The starting design is a 90-residue helical minibinder that lies against a largely helical surface of mouse Secretoglobin family 1C member 1.

Target sequence: EDDNEFFMEFLQTLLVGTPEELYEGPLGKYNVNDMAKSALRELKSCIDELQPVHKEQLVKLLVQVLDAQEDT

Starting design: MKKLIIAILMATIPKILAAAVEAGDDKKIDKIERIAKRAAKGFAGDDKDTEKLVDKIIKVAKKEKKSDDPNKAEKIREKGLKIIKDYLEN

A model of the two together, with the target as the first chain:
């Protein structure tokens, strides 16, 4: 319920932020090890290579994941 | 909370795999497979449910890559989303 603000910040940082902003910001309360940080940087690079239309599709997919959690 | 974070991160995998398959970039598909497995281990450790999640997504992408289906990128995204939803329900 109140998690919407956290997940909107998380999604926004994932899509337009840096990997450092992500694991220092919304993920900062988790102990993200060096392996996870490295993987996140590589993943963010792949996301950043997407064309705008593909980024829009990613946003819709991620919103559907959030809706699935709320419907459960 | 952590399960949903993992699901969101892994949900990016079907999309970037679909893009790589659409582009016909086999080396990028292999790179994404390594990234997905490393991400799962880094965020979830040795959690079997997360390992299964990643394996299922990769299997779908590789199966669709071999097909002649003109809609294989969409099928990767669609089937990937279903796998993610199933993961969250358990």
């Amino acid at each position: 319920e109140d998690d919407n603000e956290f997940f909107m910040e998380f999604l926004q940082t994932l899509l337009v932020g840096t990997p450092e902003e992500l694991y220092e910001g919304p993920l900062g309360k988790y102990n993200v090890n060096d392996m996870a940080k490295s993987a996140l940087r590589e993943l963010k690079s792949c996301i950043d290579e997407l064309q705008p239309v593909h980024k829009e599709q990613l946003v819709k997919l991620l919103v559907q994941v959030l809706d699935a959690q709320e419907d459960t | 909370m952590k399960k949903l974070i993992i699901a969101i991160l892994m949900a990016t995998i079907p999309k970037i795999l679909a893009a790589a398959v659409e582009a016909g970039d086999d080396k990028k598909i292999d790179k994404i497979e390594r990234i997905a497995k490393r991400a799962a281990k880094g965020f979830a450790g040795d959690d079997k449910d997360t390992e299964k999640l990643v394996d299922k997504i990769i299997k779908v992408a590789k199966k669709e890559k071999k097909s002649d289906d003109p809609n294989k990128a969409e099928k990767i995204r669609e089937k990937g989303l279903k796998i993610i939803k199933d993961y969250l329900e358990n």

All structures here are computed, as is every verdict on whether an edit strengthens, weakens or preserves binding; nothing is measured.

The binder's first helix sets Leu4, Ile5, Ile8 and Leu9 against a hydrophobic patch around the target's Phe6, Phe7 and Phe10. Further along, binder Thr12, Lys15 and Ile16 meet the target between Cys46 and Leu58. The second helix adds nonpolar packing and salt bridges, from binder Lys28 and Arg38 to target Glu49 and Glu42 respectively. The fourth helix rests on target Gln64, Val65 and Ala68. Each design below is made from, and compared with, the best so far, called the incumbent.

The edit I8L, in the first helix, gives a design predicted to bind more tightly than the start. Isoleucine packs against target Phe7, Phe10 and Leu66; leucine keeps both rings and exchanges Leu66 for Leu62 and Val65. The side chains are equal in size, so moving the branch away from the backbone probably improves the fit, and leucine also suits a helix better. This design becomes the incumbent.

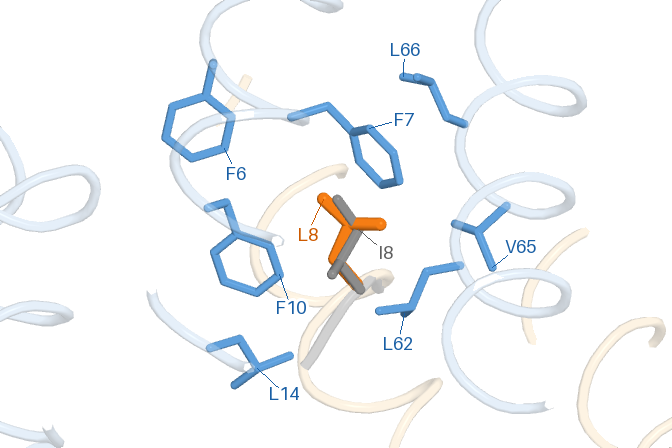
I8L beside target Phe7, Phe10, Leu62, Val65 and Leu66, with the old side chain gray, the new one orange and target residues blue. Throughout, dashed lines are the polar contacts of just the one model drawn; the text follows the consensus of the predictions, so the two can differ.

With A11Y, a turn further along, the design is predicted to bind far more weakly. Alanine only grazes target Leu58, Leu61, Leu62 and Val65, and with tyrosine the binder cannot be placed reliably. The light contact probably reflects a gap with room for a methyl group but not a ring.

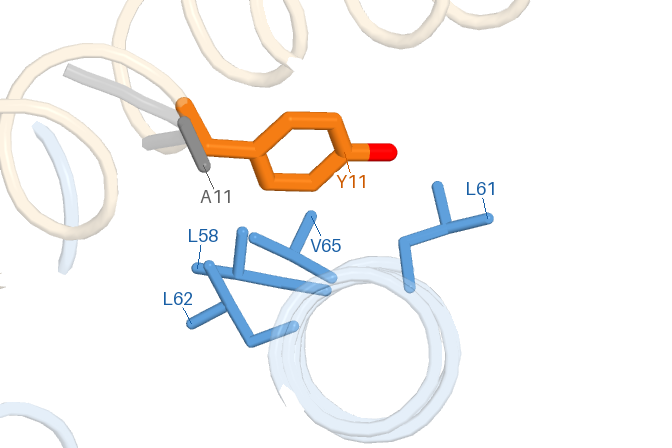
A11Y with target Leu58, Leu61, Leu62 and Val65.

In the fourth helix, L81N is predicted to bind more weakly. Leucine lies against target Leu61 and Gln64, which asparagine hardly reaches, and binder Lys15 also loses its hydrogen bond to target His54. A polar amide seems a poor substitute for leucine's nonpolar surface, and Leu81 stays.

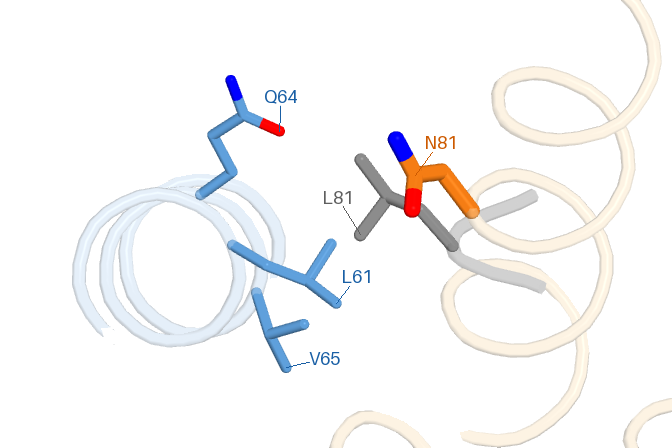
L81N facing target Leu61, Gln64 and Val65.

The design carrying G42V, in the second helix, is predicted to bind much more weakly. Glycine sits just within reach of target Asn33, Met35 and Ala36, while valine yields no dependable model of the complex. The binder's backbone may pass too close to the target here to admit a branched side chain.

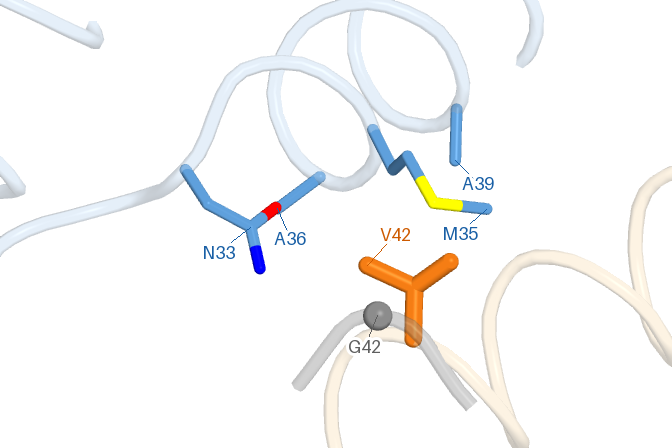
G42V near target Asn33, Met35 and Ala36.

R77N, in the fourth helix, leaves predicted binding about the same. Both arginine and asparagine make only glancing contact with target Gln57 and Leu61, which suggests that neither length nor charge contributes much here in this incumbent. Arg77 is retained.

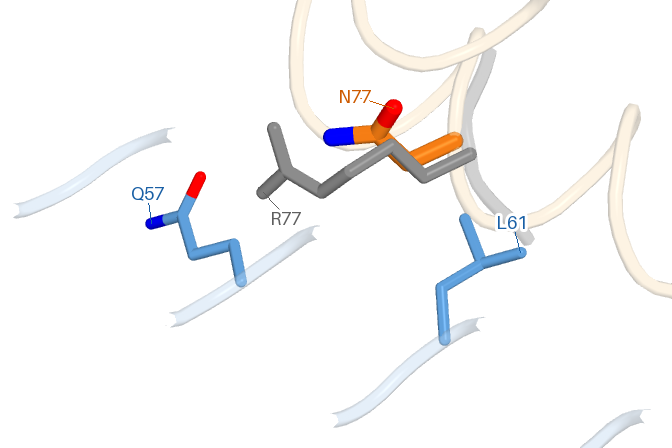
R77N beside target Gln57 and Leu61.

Back in the first helix, L8W is predicted to bind far more weakly. Leucine fits among target Phe7, Phe10, Leu62 and Val65, whereas the tryptophan design has no trustworthy bound arrangement. Since the site accepts both isoleucine and leucine, the likely problem is bulk: the pocket is hydrophobic but appears too small for an indole.

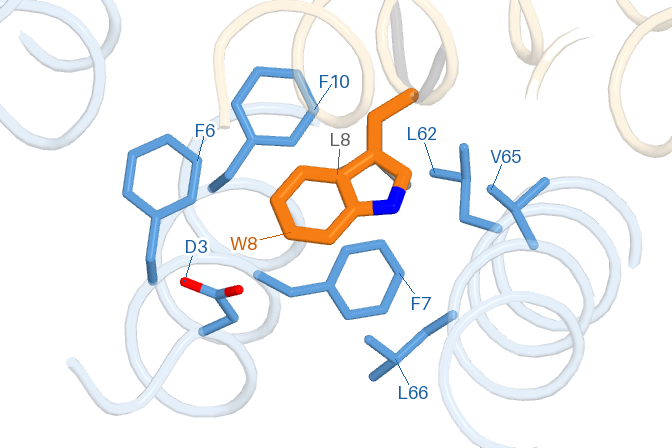
L8W among target Phe7, Phe10, Leu62 and Val65.

K15F is predicted to bind about as tightly as the incumbent and is not kept. Lysine, in the first helix, hydrogen-bonds to target His54 and Gln57 and leans on Leu58. Phenylalanine gives up those bonds but adds target Leu50 and Leu61 to its neighbours, so nonpolar packing may roughly repay the lost polar contacts.

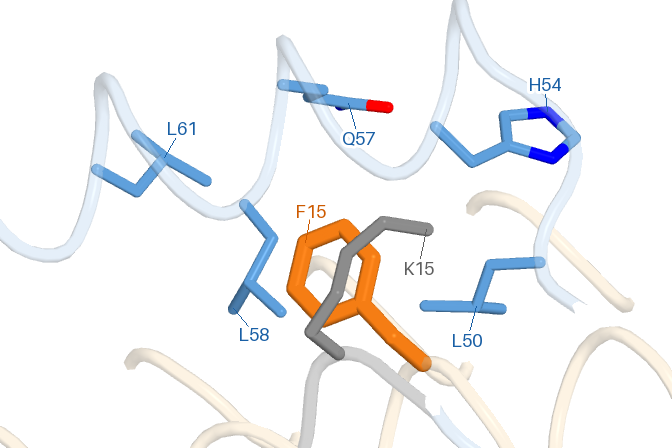
K15F with target Leu50, His54, Gln57, Leu58 and Leu61.

Near the binder's amino terminus, I5S is predicted to bind much more weakly. Isoleucine covers target Phe6, Leu27 and Tyr30; serine leaves all of them and touches Phe7 instead. Binder Leu8 also loses target Phe10 and Leu62, suggesting that a small polar residue here loosens this whole end of the helix.

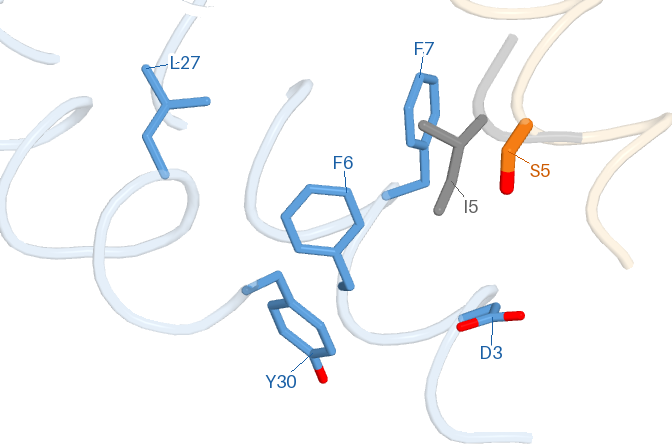
I5S near target Phe6, Phe7, Leu27 and Tyr30.

The I16M design is also predicted to bind far more weakly. In the first helix, isoleucine meets target Cys46 and Leu50, while methionine keeps Cys46 and trades Leu50 for Leu43. The site may need a compact, branched shape that covers Leu50, although so modest a shift in contacts does not fully explain the size of the loss.

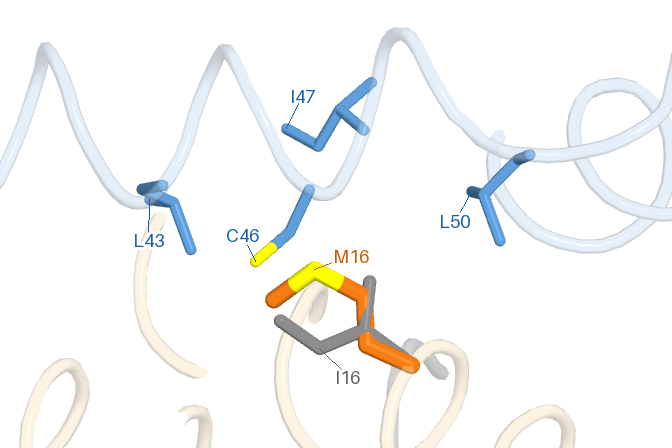
I16M beside target Leu43, Cys46, Ile47 and Leu50.

At the same position, I16E is predicted to bind far more weakly than the incumbent. Glutamate retains target Cys46 and hydrogen-bonds to the backbone of Ile47, but like methionine it loses Leu50. Placing a charge in these nonpolar surroundings probably adds a cost that the bond cannot repay, and Ile16 stays.

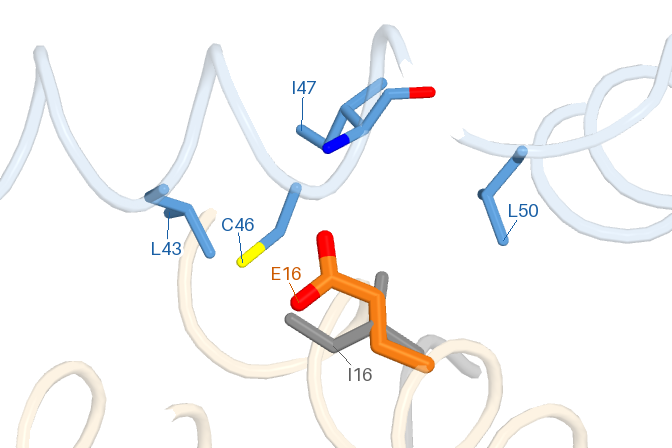
I16E beside target Leu43, Cys46, Ile47 and Leu50.

With K15Q, the design is predicted to bind more tightly. Glutamine keeps the hydrogen bond to target Gln57 and the packing against Gln57 and Leu58, but releases His54. That histidine now bonds to binder Glu22, while binder Arg77 gains a bond to target Gln57. A shorter, neutral amide may allow a better polar network than lysine does, one that phenylalanine could not join. The new incumbent is I8L+K15Q.

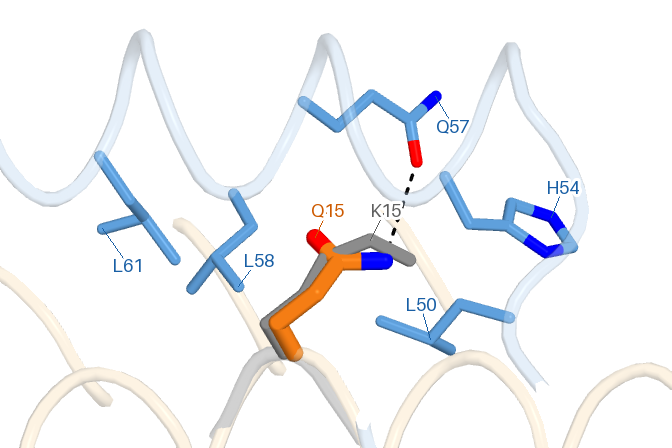
K15Q with target His54, Gln57 and Leu58.

F43I, in the second helix, makes no appreciable difference to predicted binding. Phenylalanine contacts target Ala36 and Leu40; isoleucine holds only Leu40, which binder Leu9 now reaches too. A smaller hydrophobic residue appears sufficient, but the incumbent keeps Phe43.

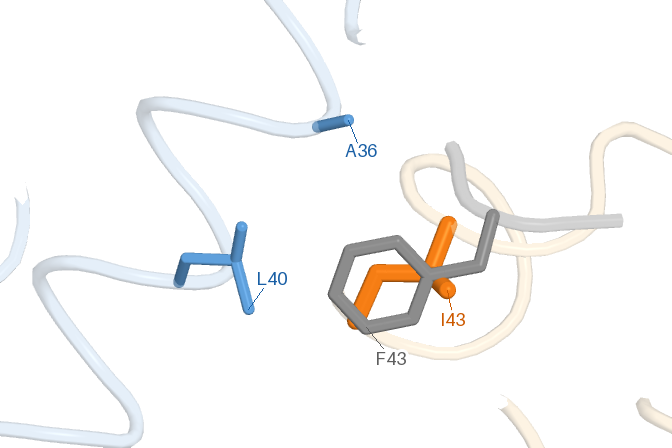
F43I facing target Ala36 and Leu40.

Predicted binding is likewise about level for L4I, early in the first helix. Both isomers lie against target Leu66 and Gln69, with isoleucine exchanging Asp3 for Phe7. This site seems less sensitive to branching than binder position 8, and the edit is set aside.

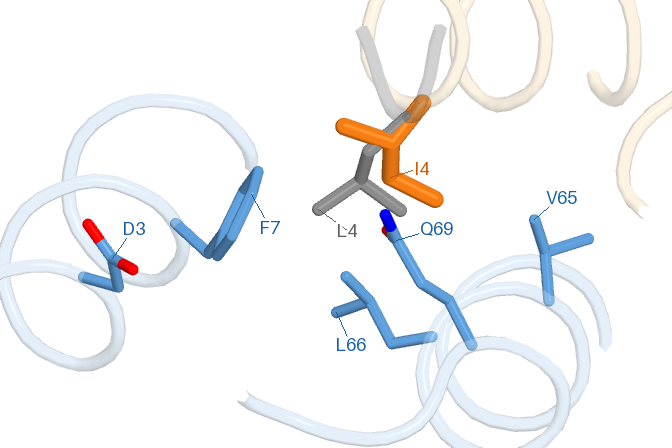
L4I among target Asp3, Phe7, Leu66 and Gln69.

The second-helix edit A39Q gives a design predicted to bind slightly more weakly. The binder's alanine just brushes the target's own Ala39, whereas glutamine presses against that residue and Leu40. New hydrogen bonds appear nearby, but binder Gln15 loses its bond to target Gln57 and binder Ile16 loses target Ile47. Accommodating the longer side chain may shift the binder enough to outweigh the local gains, so alanine remains.

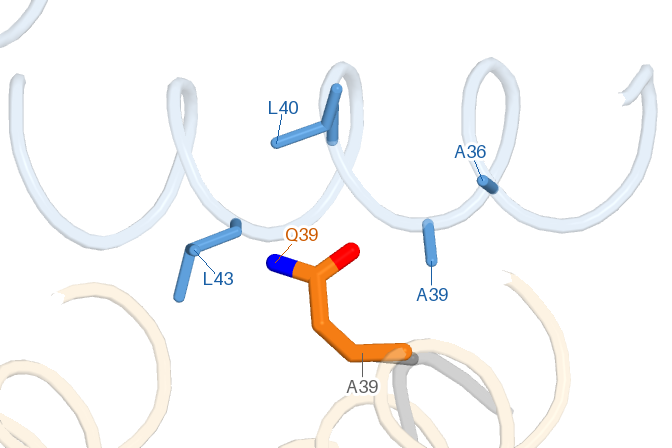
Binder edit A39Q beside target Ala36, Ala39, Leu40 and Leu43.

E89S, at the end of the fourth helix, is predicted to bind about as well as the incumbent. Glutamate and serine each only skim target Thr72, so the negative charge seems to do little at this edge. The edit is not carried forward.

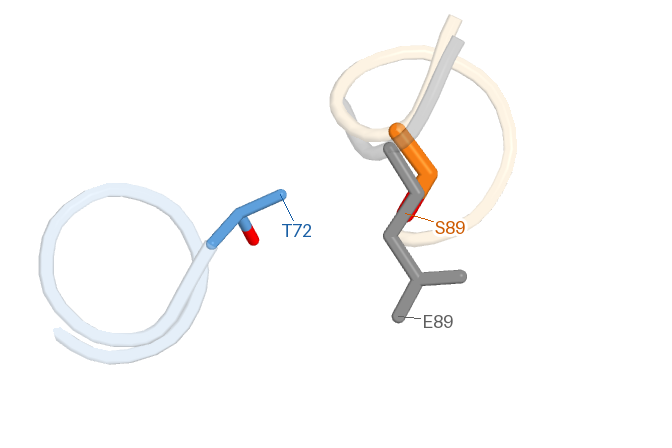
E89S near target Thr72.

For E22S, late in the first helix, predicted binding is again essentially unchanged. Glutamate's hydrogen bond to target His54 disappears, and serine finds no lasting partner. The bond may be worth little in competition with water, or new contacts, such as a bond from binder Arg38 to target Ser38, may compensate. Glu22 stays.

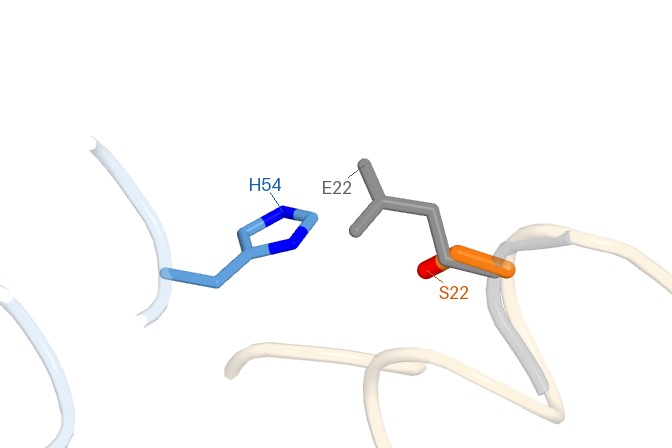
E22S with target His54.

R38K, in the second helix, also preserves predicted binding. Lysine maintains arginine's salt bridge to target Glu42 and its contact with Met35, adding packing against Ser38 and Ala39 and a hydrogen bond to Ser38. The shared positive charge may matter more than these additions, and the incumbent is unchanged.

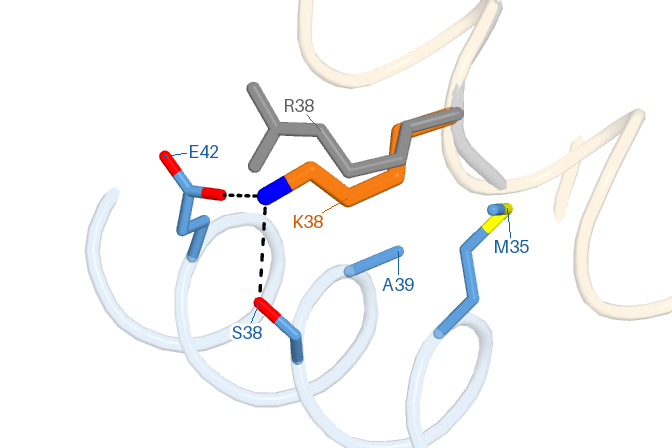
R38K beside target Met35, Ser38, Ala39 and Glu42.

The E89H design is predicted to bind slightly more tightly. Where glutamate scarcely meets target Thr72, histidine forms a hydrogen bond to the backbone of target Ala68. Neither glutamate nor serine makes this bond, which plausibly helps secure the end of the fourth helix. The edit joins the incumbent.

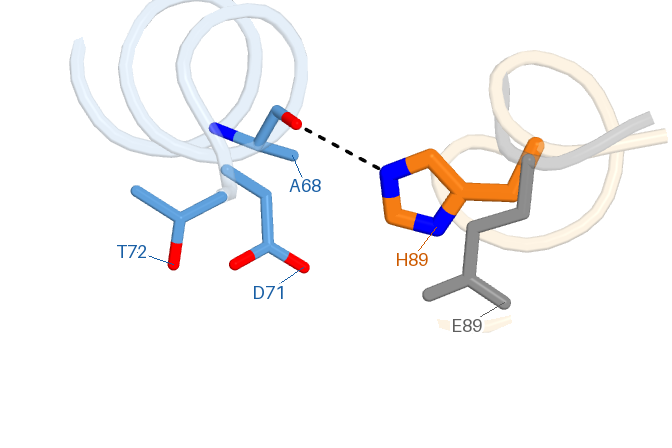
E89H near target Ala68, Asp71 and Thr72.

On that background, Q15F is predicted to bind far more weakly. Phenylalanine lies against target Gln57, Leu58 and Leu61 but cannot replace glutamine's hydrogen bond to Gln57, and the bonds from binder Glu22 to target His54 and binder Arg77 to target Gln57 vanish as well. The same ring is neutral as a replacement for lysine, probably because that earlier incumbent lacks this wider network and has less to lose.

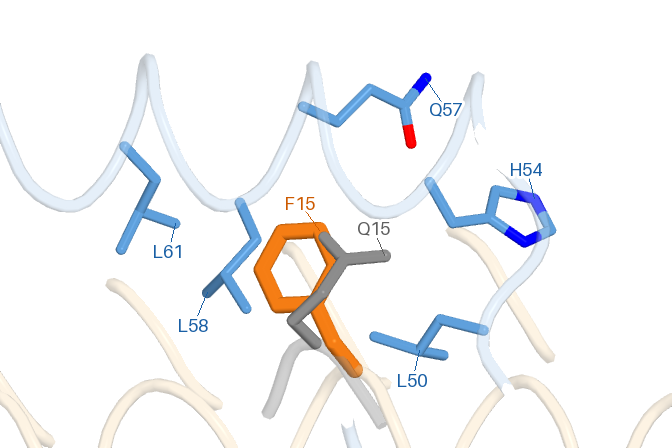
Q15F with target His54, Gln57, Leu58 and Leu61.

The best design overall is I8L+K15Q+E89H, which has a confidently modelled interface and is predicted to bind far more tightly than the start.

Final design: MKKLIIALLMATIPQILAAAVEAGDDKKIDKIERIAKRAAKGFAGDDKDTEKLVDKIIKVAKKEKKSDDPNKAEKIREKGLKIIKDYLHN

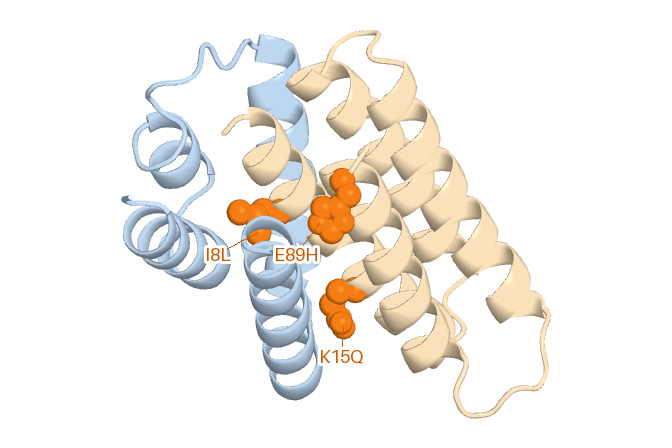
The whole final complex, with the target pale blue, the binder pale orange and the side chains changed by I8L+K15Q+E89H as orange spheres.

Against this target, the predictions favor a first helix with closely fitted aliphatic side chains. Binder Ile5 covers target Phe6, Leu27 and Tyr30; binder Leu8 sits among target Phe7, Phe10, Leu62 and Val65; and binder Ile16 meets target Cys46 and Leu50. From the fourth helix, Leu81 extends the packing to target Leu61 and Gln64. Beside these contacts, the predictions favor glutamine at binder position 15, bonded to target Gln57, and more modestly histidine at position 89, bonded to the target backbone. Either arginine or lysine serves opposite target Glu42, and binder positions 4, 22, 43 and 77 tolerate the substitutions examined.

The predictions also favor keeping binder Ala11 and Gly42 small, and to a lesser degree binder Ala39, since sparse contact can signal limited room. Besides bulk at those sites, the changes they argue against in the binder are polar residues at positions 5 and 81, tryptophan at position 8, methionine or glutamate at position 16, and phenylalanine in place of the hydrogen-bonding Gln15.